Side-chain requirements of a nanobody designed against PqqD

The target was PqqD from Chloroflexota, a peptide chaperone of pyrroloquinoline quinone biosynthesis; the sequence used may represent one domain of the protein.

Target sequence: MTYAEEVPHRLAGLIWREVDDGTVIVSPTAGKIRVLNQIGSTIWELVDGTRSVTAIEAQLVATFKDVPRDRISQDLQAFLTDLTERGLVTWA

Starting nanobody sequence: QVQLQESGGGLVQAGGSLRLSCAASGSISSSDPMGWYRQAPGKQREFVAISLRSITIYAGSVKGRFTISRDNAKNTVYLQMNSLEPEDTAVYYCNVNLDDEAYWGQGTQVTVSA

This is the structural model for those sequences.
Amino acid sequence: MTYAEEVPHRLAGLIWREVDDGTVIVSPTAGKIRVLNQIGSTIWELVDGTRSVTAIEAQLVATFKDVPRDRISQDLQAFLTDLTERGLVTWA
Amino acid sequence: QVQLQESGGGLVQAGGSLRLSCAASGSISSSDPMGWYRQAPGKQREFVAISLRSITIYAGSVKGRFTISRDNAKNTVYLQMNSLEPEDTAVYYCNVNLDDEAYWGQGTQVTVSA
């Protein structure tokens, strides 16, 4: 139950822009850029500090009906881990 | 491995214009983000603009005055700076993101006098 009830937040002060099939996130000082695909963009939108990991997964399952739930779970976990390591997501 | 060479900095009066260039060596595609940051004395380096394929993103403080553009045939990114203000005075750094690493040029000084 390490992440299931925790609430992830986008780090304050990030610059980002939704684009046709993704999201571009710009570090304000470090010069690093992260580009998210469609699923990552949907996750990024949901990581607004109001939803637990379980709630985010449920929304992704409802949104991406032709993607297996276990694949959604794997991708969500990998996404949150990657962005936490990059300092783009924090936890409450 | 990539090397970045900035040019075009200098002294300009407030209200004036200046165009920065940054030529990159090495294997860079339009999918590798290129852009500009700046650092004024005593301040943290701050984002200015980025170009990634057809996408451009600007810091709020420069939006409408600065335009980033890119010539992929020359591996070069440009920053057209119009309506310059003394607060734009800084060292401007070119930046590219390649393989999850940020690479930086040596910087070019822009000084805007009142």
């Amino acid at each position: 139950m390490t992440y299931a009830e925790e609430v992830p937040h986008r780090l304050a002060g990030l610059i980002w822009r939704e684009v046709d099939d993704g999201t571009v996130i710009v570090s304000p000082t470090a010069g690093k850029i992260r580009v998210l695909n469609q699923i990552g963009s949907t996750i990024w939108e949901l990581v607004d500090g109001t939803r637990s990991v379980t709630a985010i997964e449920a929304q992704l399952v409802a949104t991406f009906k032709d993607v297996p739930r276990d694949r959604i779970s794997q991708d969500l976990q990998a996404f949150l881990t990657d962005l936490t390591e990059r300092g783009l997501v924090t936890w409450a | 491995q990539v090397q970045l060479q900035e040019s075009g900095g200098g002294l300009v009066q407030a209200g004036g214009s200046l165009r920065l260039s940054c030529a990159a060596s090495g294997s860079i595609s339009s999918s590798d983000p290129m852009g500009w940051y700046r650092q004024a004395p005593g301040k943290q380096r701050e984002f200015v603009a980025i170009s990634l394929r057809s996408i451009t993103i600007y810091a709020g403080s420069v939006k409408g005055r600065f335009t980033i553009s890119r010539d992929n045939a020359k591996n070069t990114v440009y920053l057209q700076m119009n309506s310059l203000e003394p607060e734009d005075t800084a060292v401007y750094y070119c930046n590219v993101n390649l393989d999850d690493e940020a690479y930086w040029g040596q910087g070019t000084q822009v000084t805007v006098s009142a």

The site comprised the target's strand residues I15, R17, V19, V24, V26, I33 and V35, the loop from S27 to K32, and R86 in a helix. Residues were numbered sequentially along each chain, not by an antibody scheme. All structures and changes in binding were computed, and none was measured experimentally.

In the starting model, the nanobody's framework residues Y37, F47 and W104 lay against the target loop, with F47 also reaching target I15 and V26. CDR1 and CDR2 covered the largely hydrophobic strands, while CDR3 hydrogen-bonded to the backbone of target G31 and I33 and formed a salt bridge with R86. Each mutant was made from, and compared with, the best design so far, termed the template.

1. Mutation of L to F at position 52, in CDR2, left predicted binding about the same. The leucine had packed on target V24, whereas the phenylalanine lay against target I33 and V35, and binder I57 gained contact with target V26. One hydrophobic contact surface appeared to have been traded for another, and the starting design remained the template.

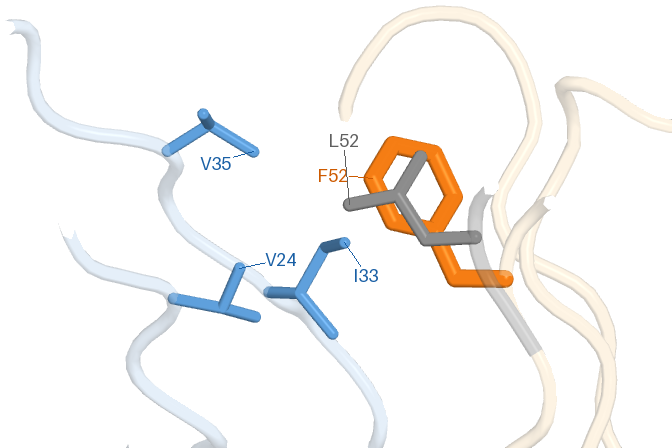
Close-up of L to F at position 52, with the old side chain in gray, the new one in orange and target residues V24, I33 and V35 in blue. Only one of the repeated predictions is pictured each time, with dashes for its possible hydrogen bonds; a bond that most other predictions lack is treated as absent in the text.

2. With I to N at position 55, also in CDR2, computed binding was essentially unchanged. The asparagine preserved the isoleucine's packing on target V19 and added a hydrogen bond to target D20. That bond may only have offset the loss of hydrophobic character, and the mutation was not retained.

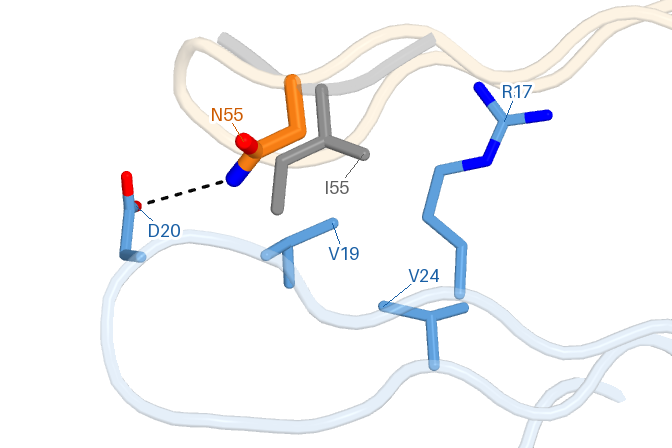
I to N at position 55, shown with target R17, V19, D20 and V24.

3. The mutant combining L to V at position 52 and T to K at position 56 scored level with the template in predicted binding. The valine still packed on target V24, and the lysine kept the hydrogen bond to target R17, which used the binder's backbone and so needed no particular side chain. In CDR3, binder A102 lost contact with target G31. Neither mutation was kept.

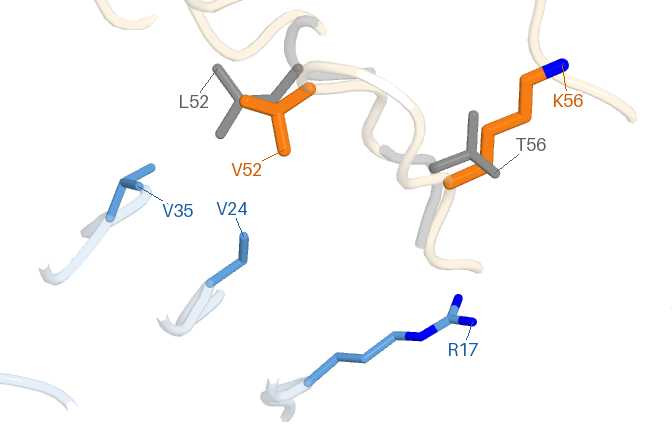
L to V at position 52 and T to K at position 56, with target R17, V24 and V35.

4. Changing D to E at position 100, in CDR3, made no appreciable difference to the modelled interaction. Both acids formed a salt bridge with target R86, whose flexible side chain could presumably accommodate either length. The template kept its aspartate.

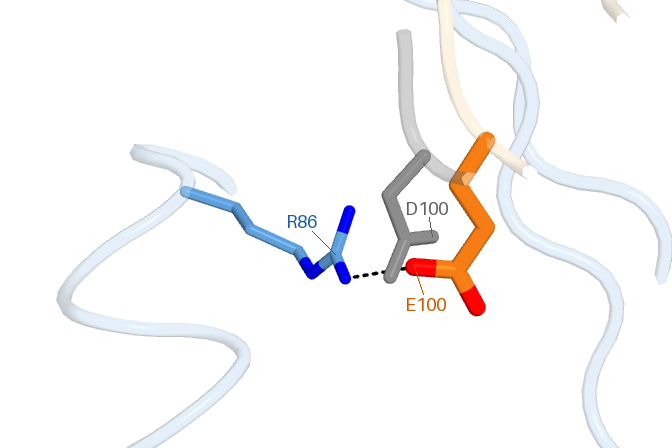
D to E at position 100, shown with target R86.

5. For D to Q at position 100, predicted binding held steady. The neutral amide replaced the salt bridge to target R86 with a hydrogen bond, suggesting that a negative charge was not required here. The mutation was not carried forward.

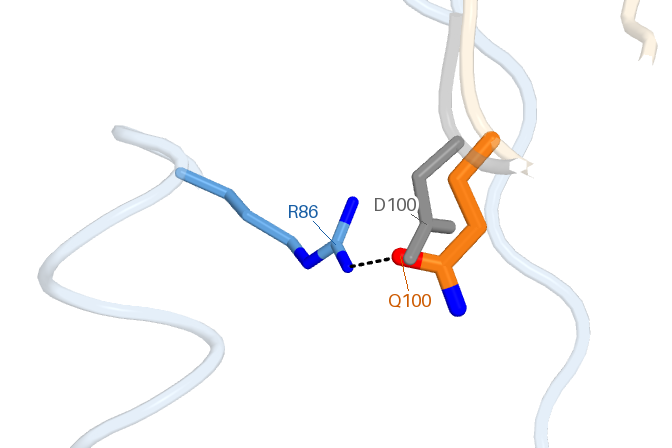
D to Q at position 100, shown with target R86.

6. Pairing I to V at position 55 with T to L at position 56 produced neither a predicted gain nor a loss. Valine packed on target V19 as isoleucine had, while L56 lost the backbone hydrogen bond to target R17 and made no stable contact. That bond therefore seemed dispensable, at least in this combination. The template was unchanged.

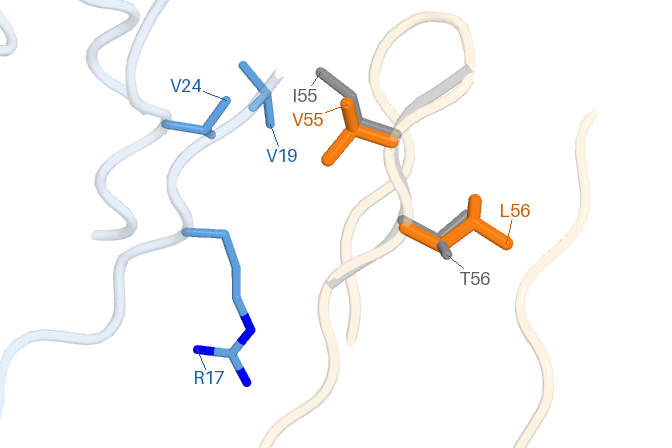
I to V at position 55 and T to L at position 56, with target R17, V19 and V24.

7. Mutation of N to I at position 97, in CDR3, made predicted binding weaker. The asparagine had hydrogen-bonded to the backbone of target G31 and I33 and packed on K32 and I33. An isoleucine side chain cannot form such bonds, which probably contributed, although the mutant could not be placed reliably on the target. It was discarded.

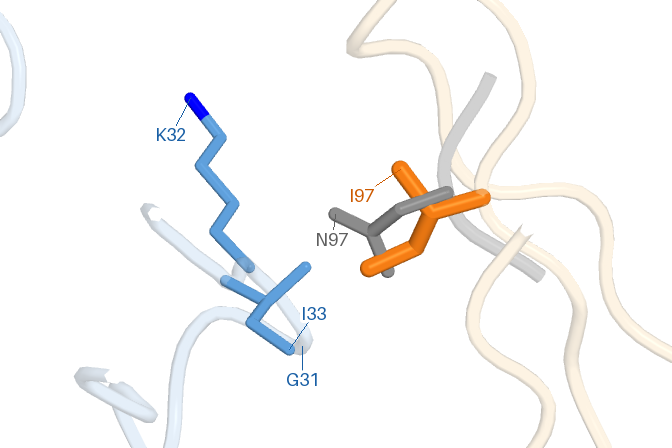
N to I at position 97, with target G31, K32 and I33.

8. After A to P at position 102, in CDR3, computed binding stayed much as it was. The proline extended the alanine's packing on target G31 to K32, but binder N95 lost its hydrogen bond to the G31 backbone. The two effects may have cancelled, and the alanine was kept.

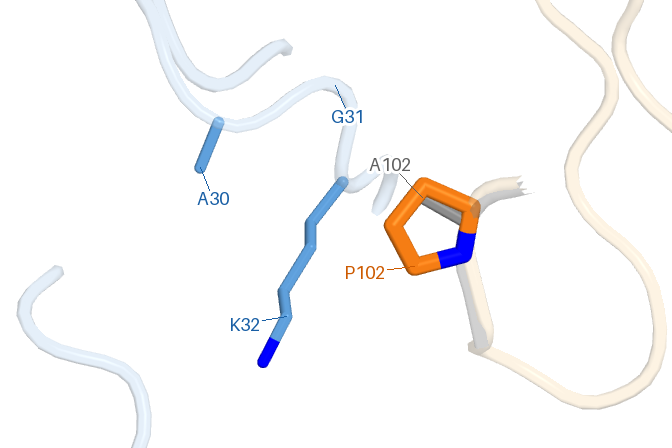
A to P at position 102, with target A30, G31 and K32.

9. Replacing D with G at position 100 left the modelled interaction about as strong as before. The salt bridge to target R86 disappeared, and the glycine only grazed target K32. Taken with the glutamate and glutamine mutants, this implied that the bridge contributed little, as is common for ion pairs exposed to solvent. The glycine was not adopted.

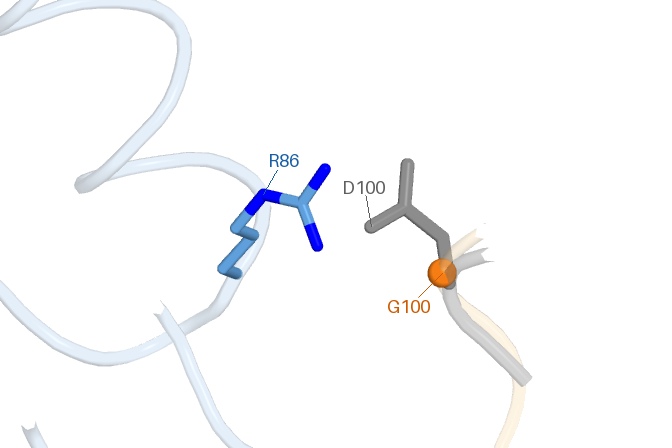
D to G at position 100, shown with target R86.

10. Mutation of P to E at position 33, in CDR1, caused a large predicted loss. The binder's proline had packed on the target's I33, and the mutant yielded no dependable model of the complex. A carboxylate against this hydrophobic side chain would be costly to desolvate, and removing proline may also have loosened the loop. The proline stayed.

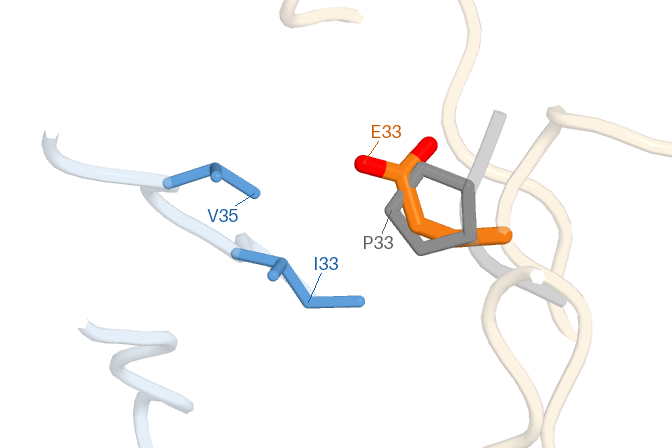
P to E at binder position 33, with target I33 and V35.

11. With N to H at position 97, computed binding went down. The asparagine's bonds to the backbone of target G31 and I33 could not be compared with new contacts, because the mutant's placement was uncertain. Histidine can form hydrogen bonds, so its rigid ring may have had the wrong size or geometry. The mutation was rejected.

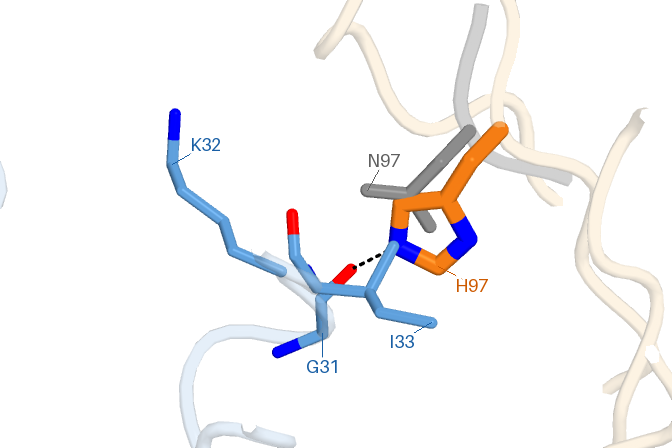
N to H at position 97, with target G31, K32 and I33.

12. With N to Q at position 97, computed binding went up. The glutamine kept the hydrogen bond to the target I33 backbone and the packing on K32, but gave up the bond to G31. Elsewhere, binder D100 gained a backbone hydrogen bond to target K32 and binder I57 reached target V26, while binder I50 drew back from target I33. The longer amide may have let the interface settle differently while still satisfying the target backbone. This mutant became the template.

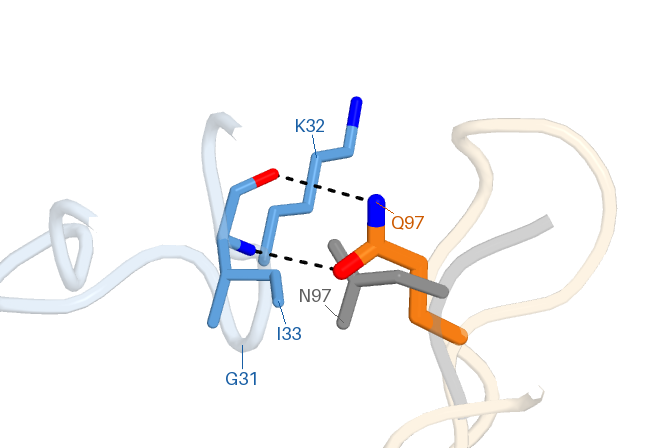
N to Q at position 97, with target G31, K32 and I33.

13. Changing Q to Y at position 97 made the modelled interaction much weaker. The glutamine had packed on target K32 and bonded to the I33 backbone, whereas no trustworthy complex emerged with tyrosine. Across the residues tried, the position appeared to want a slender amide and to exclude rings or a branched hydrocarbon. Q97 was retained.

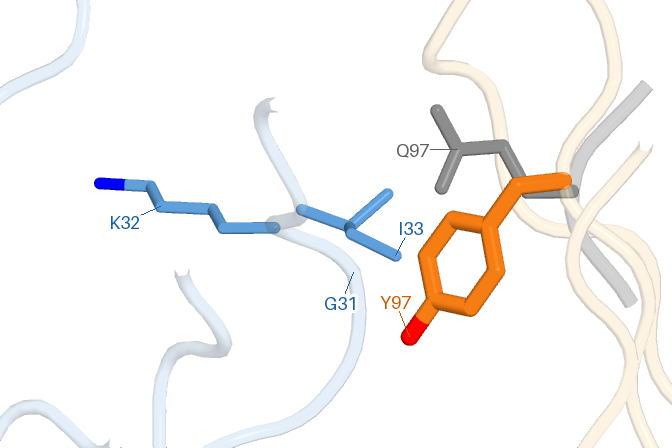
Q to Y at position 97, with target G31, K32 and I33.

14. Mutation of I to T at position 50, in CDR2, gave a predicted gain. In the template, the isoleucine only brushed target V26 and I33, while the threonine packed on I33. A smaller side chain, still branched and bearing a methyl group, may have fitted this spot more closely. The mutant, now carrying T50 and Q97, became the template.

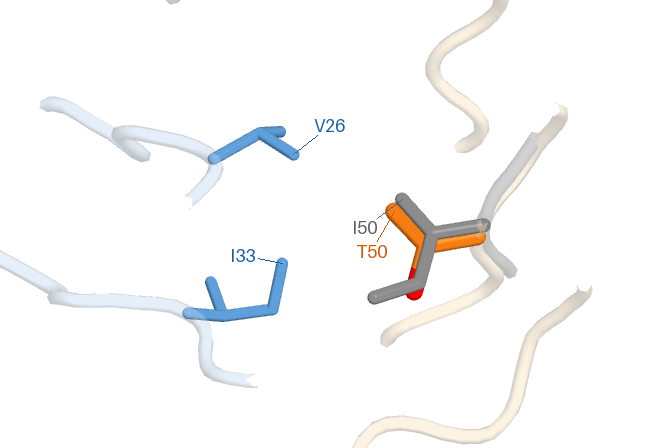
I to T at position 50, with target V26 and I33.

15. When L to R at position 52 was combined with I to R at position 57, predicted binding was far weaker. In the template, L52 had made only marginal contact with target V35, and I57 had packed on target R17, V24 and V26. The mutant had no reliable binding arrangement. Placing positive charges over hydrophobic strands and near target R17 was a plausible cause, but the two mutations were not tested separately. Both were discarded.

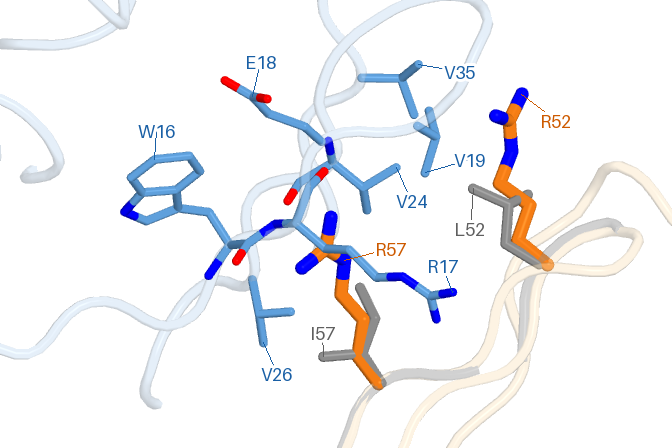
L to R at position 52 and I to R at position 57, laid onto the template's pose, with target W16, R17, E18, V19, V24, V26 and V35.

16. When L to Y at position 52 was combined with I to L at position 55, predicted binding was stronger. Where L52 had scarcely reached target V35, the tyrosine packed across V24, I33 and V35, and position 55 shifted from target R17 and V19 to V19 and V24. Binder T50 and Q97 lost packing on target I33, binder T56 lost its backbone bond to target R17, and framework K63 came close to the like-charged R17. Fuller coverage of the hydrophobic strands presumably outweighed these costs. Neither mutation could be credited alone, particularly as phenylalanine at position 52 had been neutral in the starting design. Both were kept.

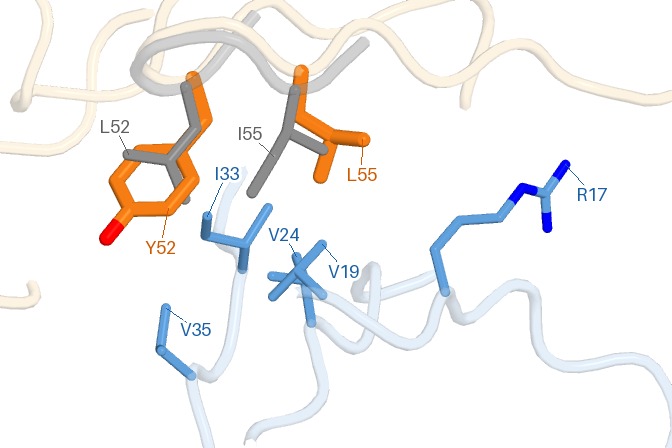
L to Y at position 52 and I to L at position 55, with target R17, V19, V24, I33 and V35.

This last mutant was the best design overall, differing from the start by T50, Y52, L55 and Q97. It scored far above the starting nanobody in predicted binding, although confidence in its modelled interface was only moderate.

Final nanobody sequence: QVQLQESGGGLVQAGGSLRLSCAASGSISSSDPMGWYRQAPGKQREFVATSYRSLTIYAGSVKGRFTISRDNAKNTVYLQMNSLEPEDTAVYYCNVQLDDEAYWGQGTQVTVSA

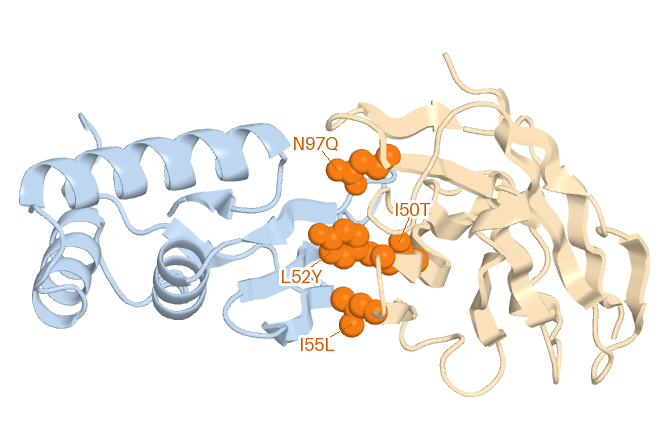
The final complex, with the target in pale blue, the binder in pale orange and the side chains that differ from the start as orange spheres.

The predictions favored a binder that covered the target's hydrophobic strands and hydrogen-bonded to the backbone around G31 to I33. On the strands, they favored P33, the smaller threonine at position 50, Y52 together with L55, and I57. Against the backbone, position 97 was selective for an amide, with glutamine preferred to asparagine. Binder Y37, F47, N95 and W104 also engaged the target loop in the final model, but were never mutated. Positions 56, 100 and 102 tolerated the changes tried, and pairing with target R86 appeared optional. The predictions argued against isoleucine or aromatic rings at position 97, and against charges facing the hydrophobic strands, whether glutamate at binder position 33 or arginines at positions 52 and 57 together.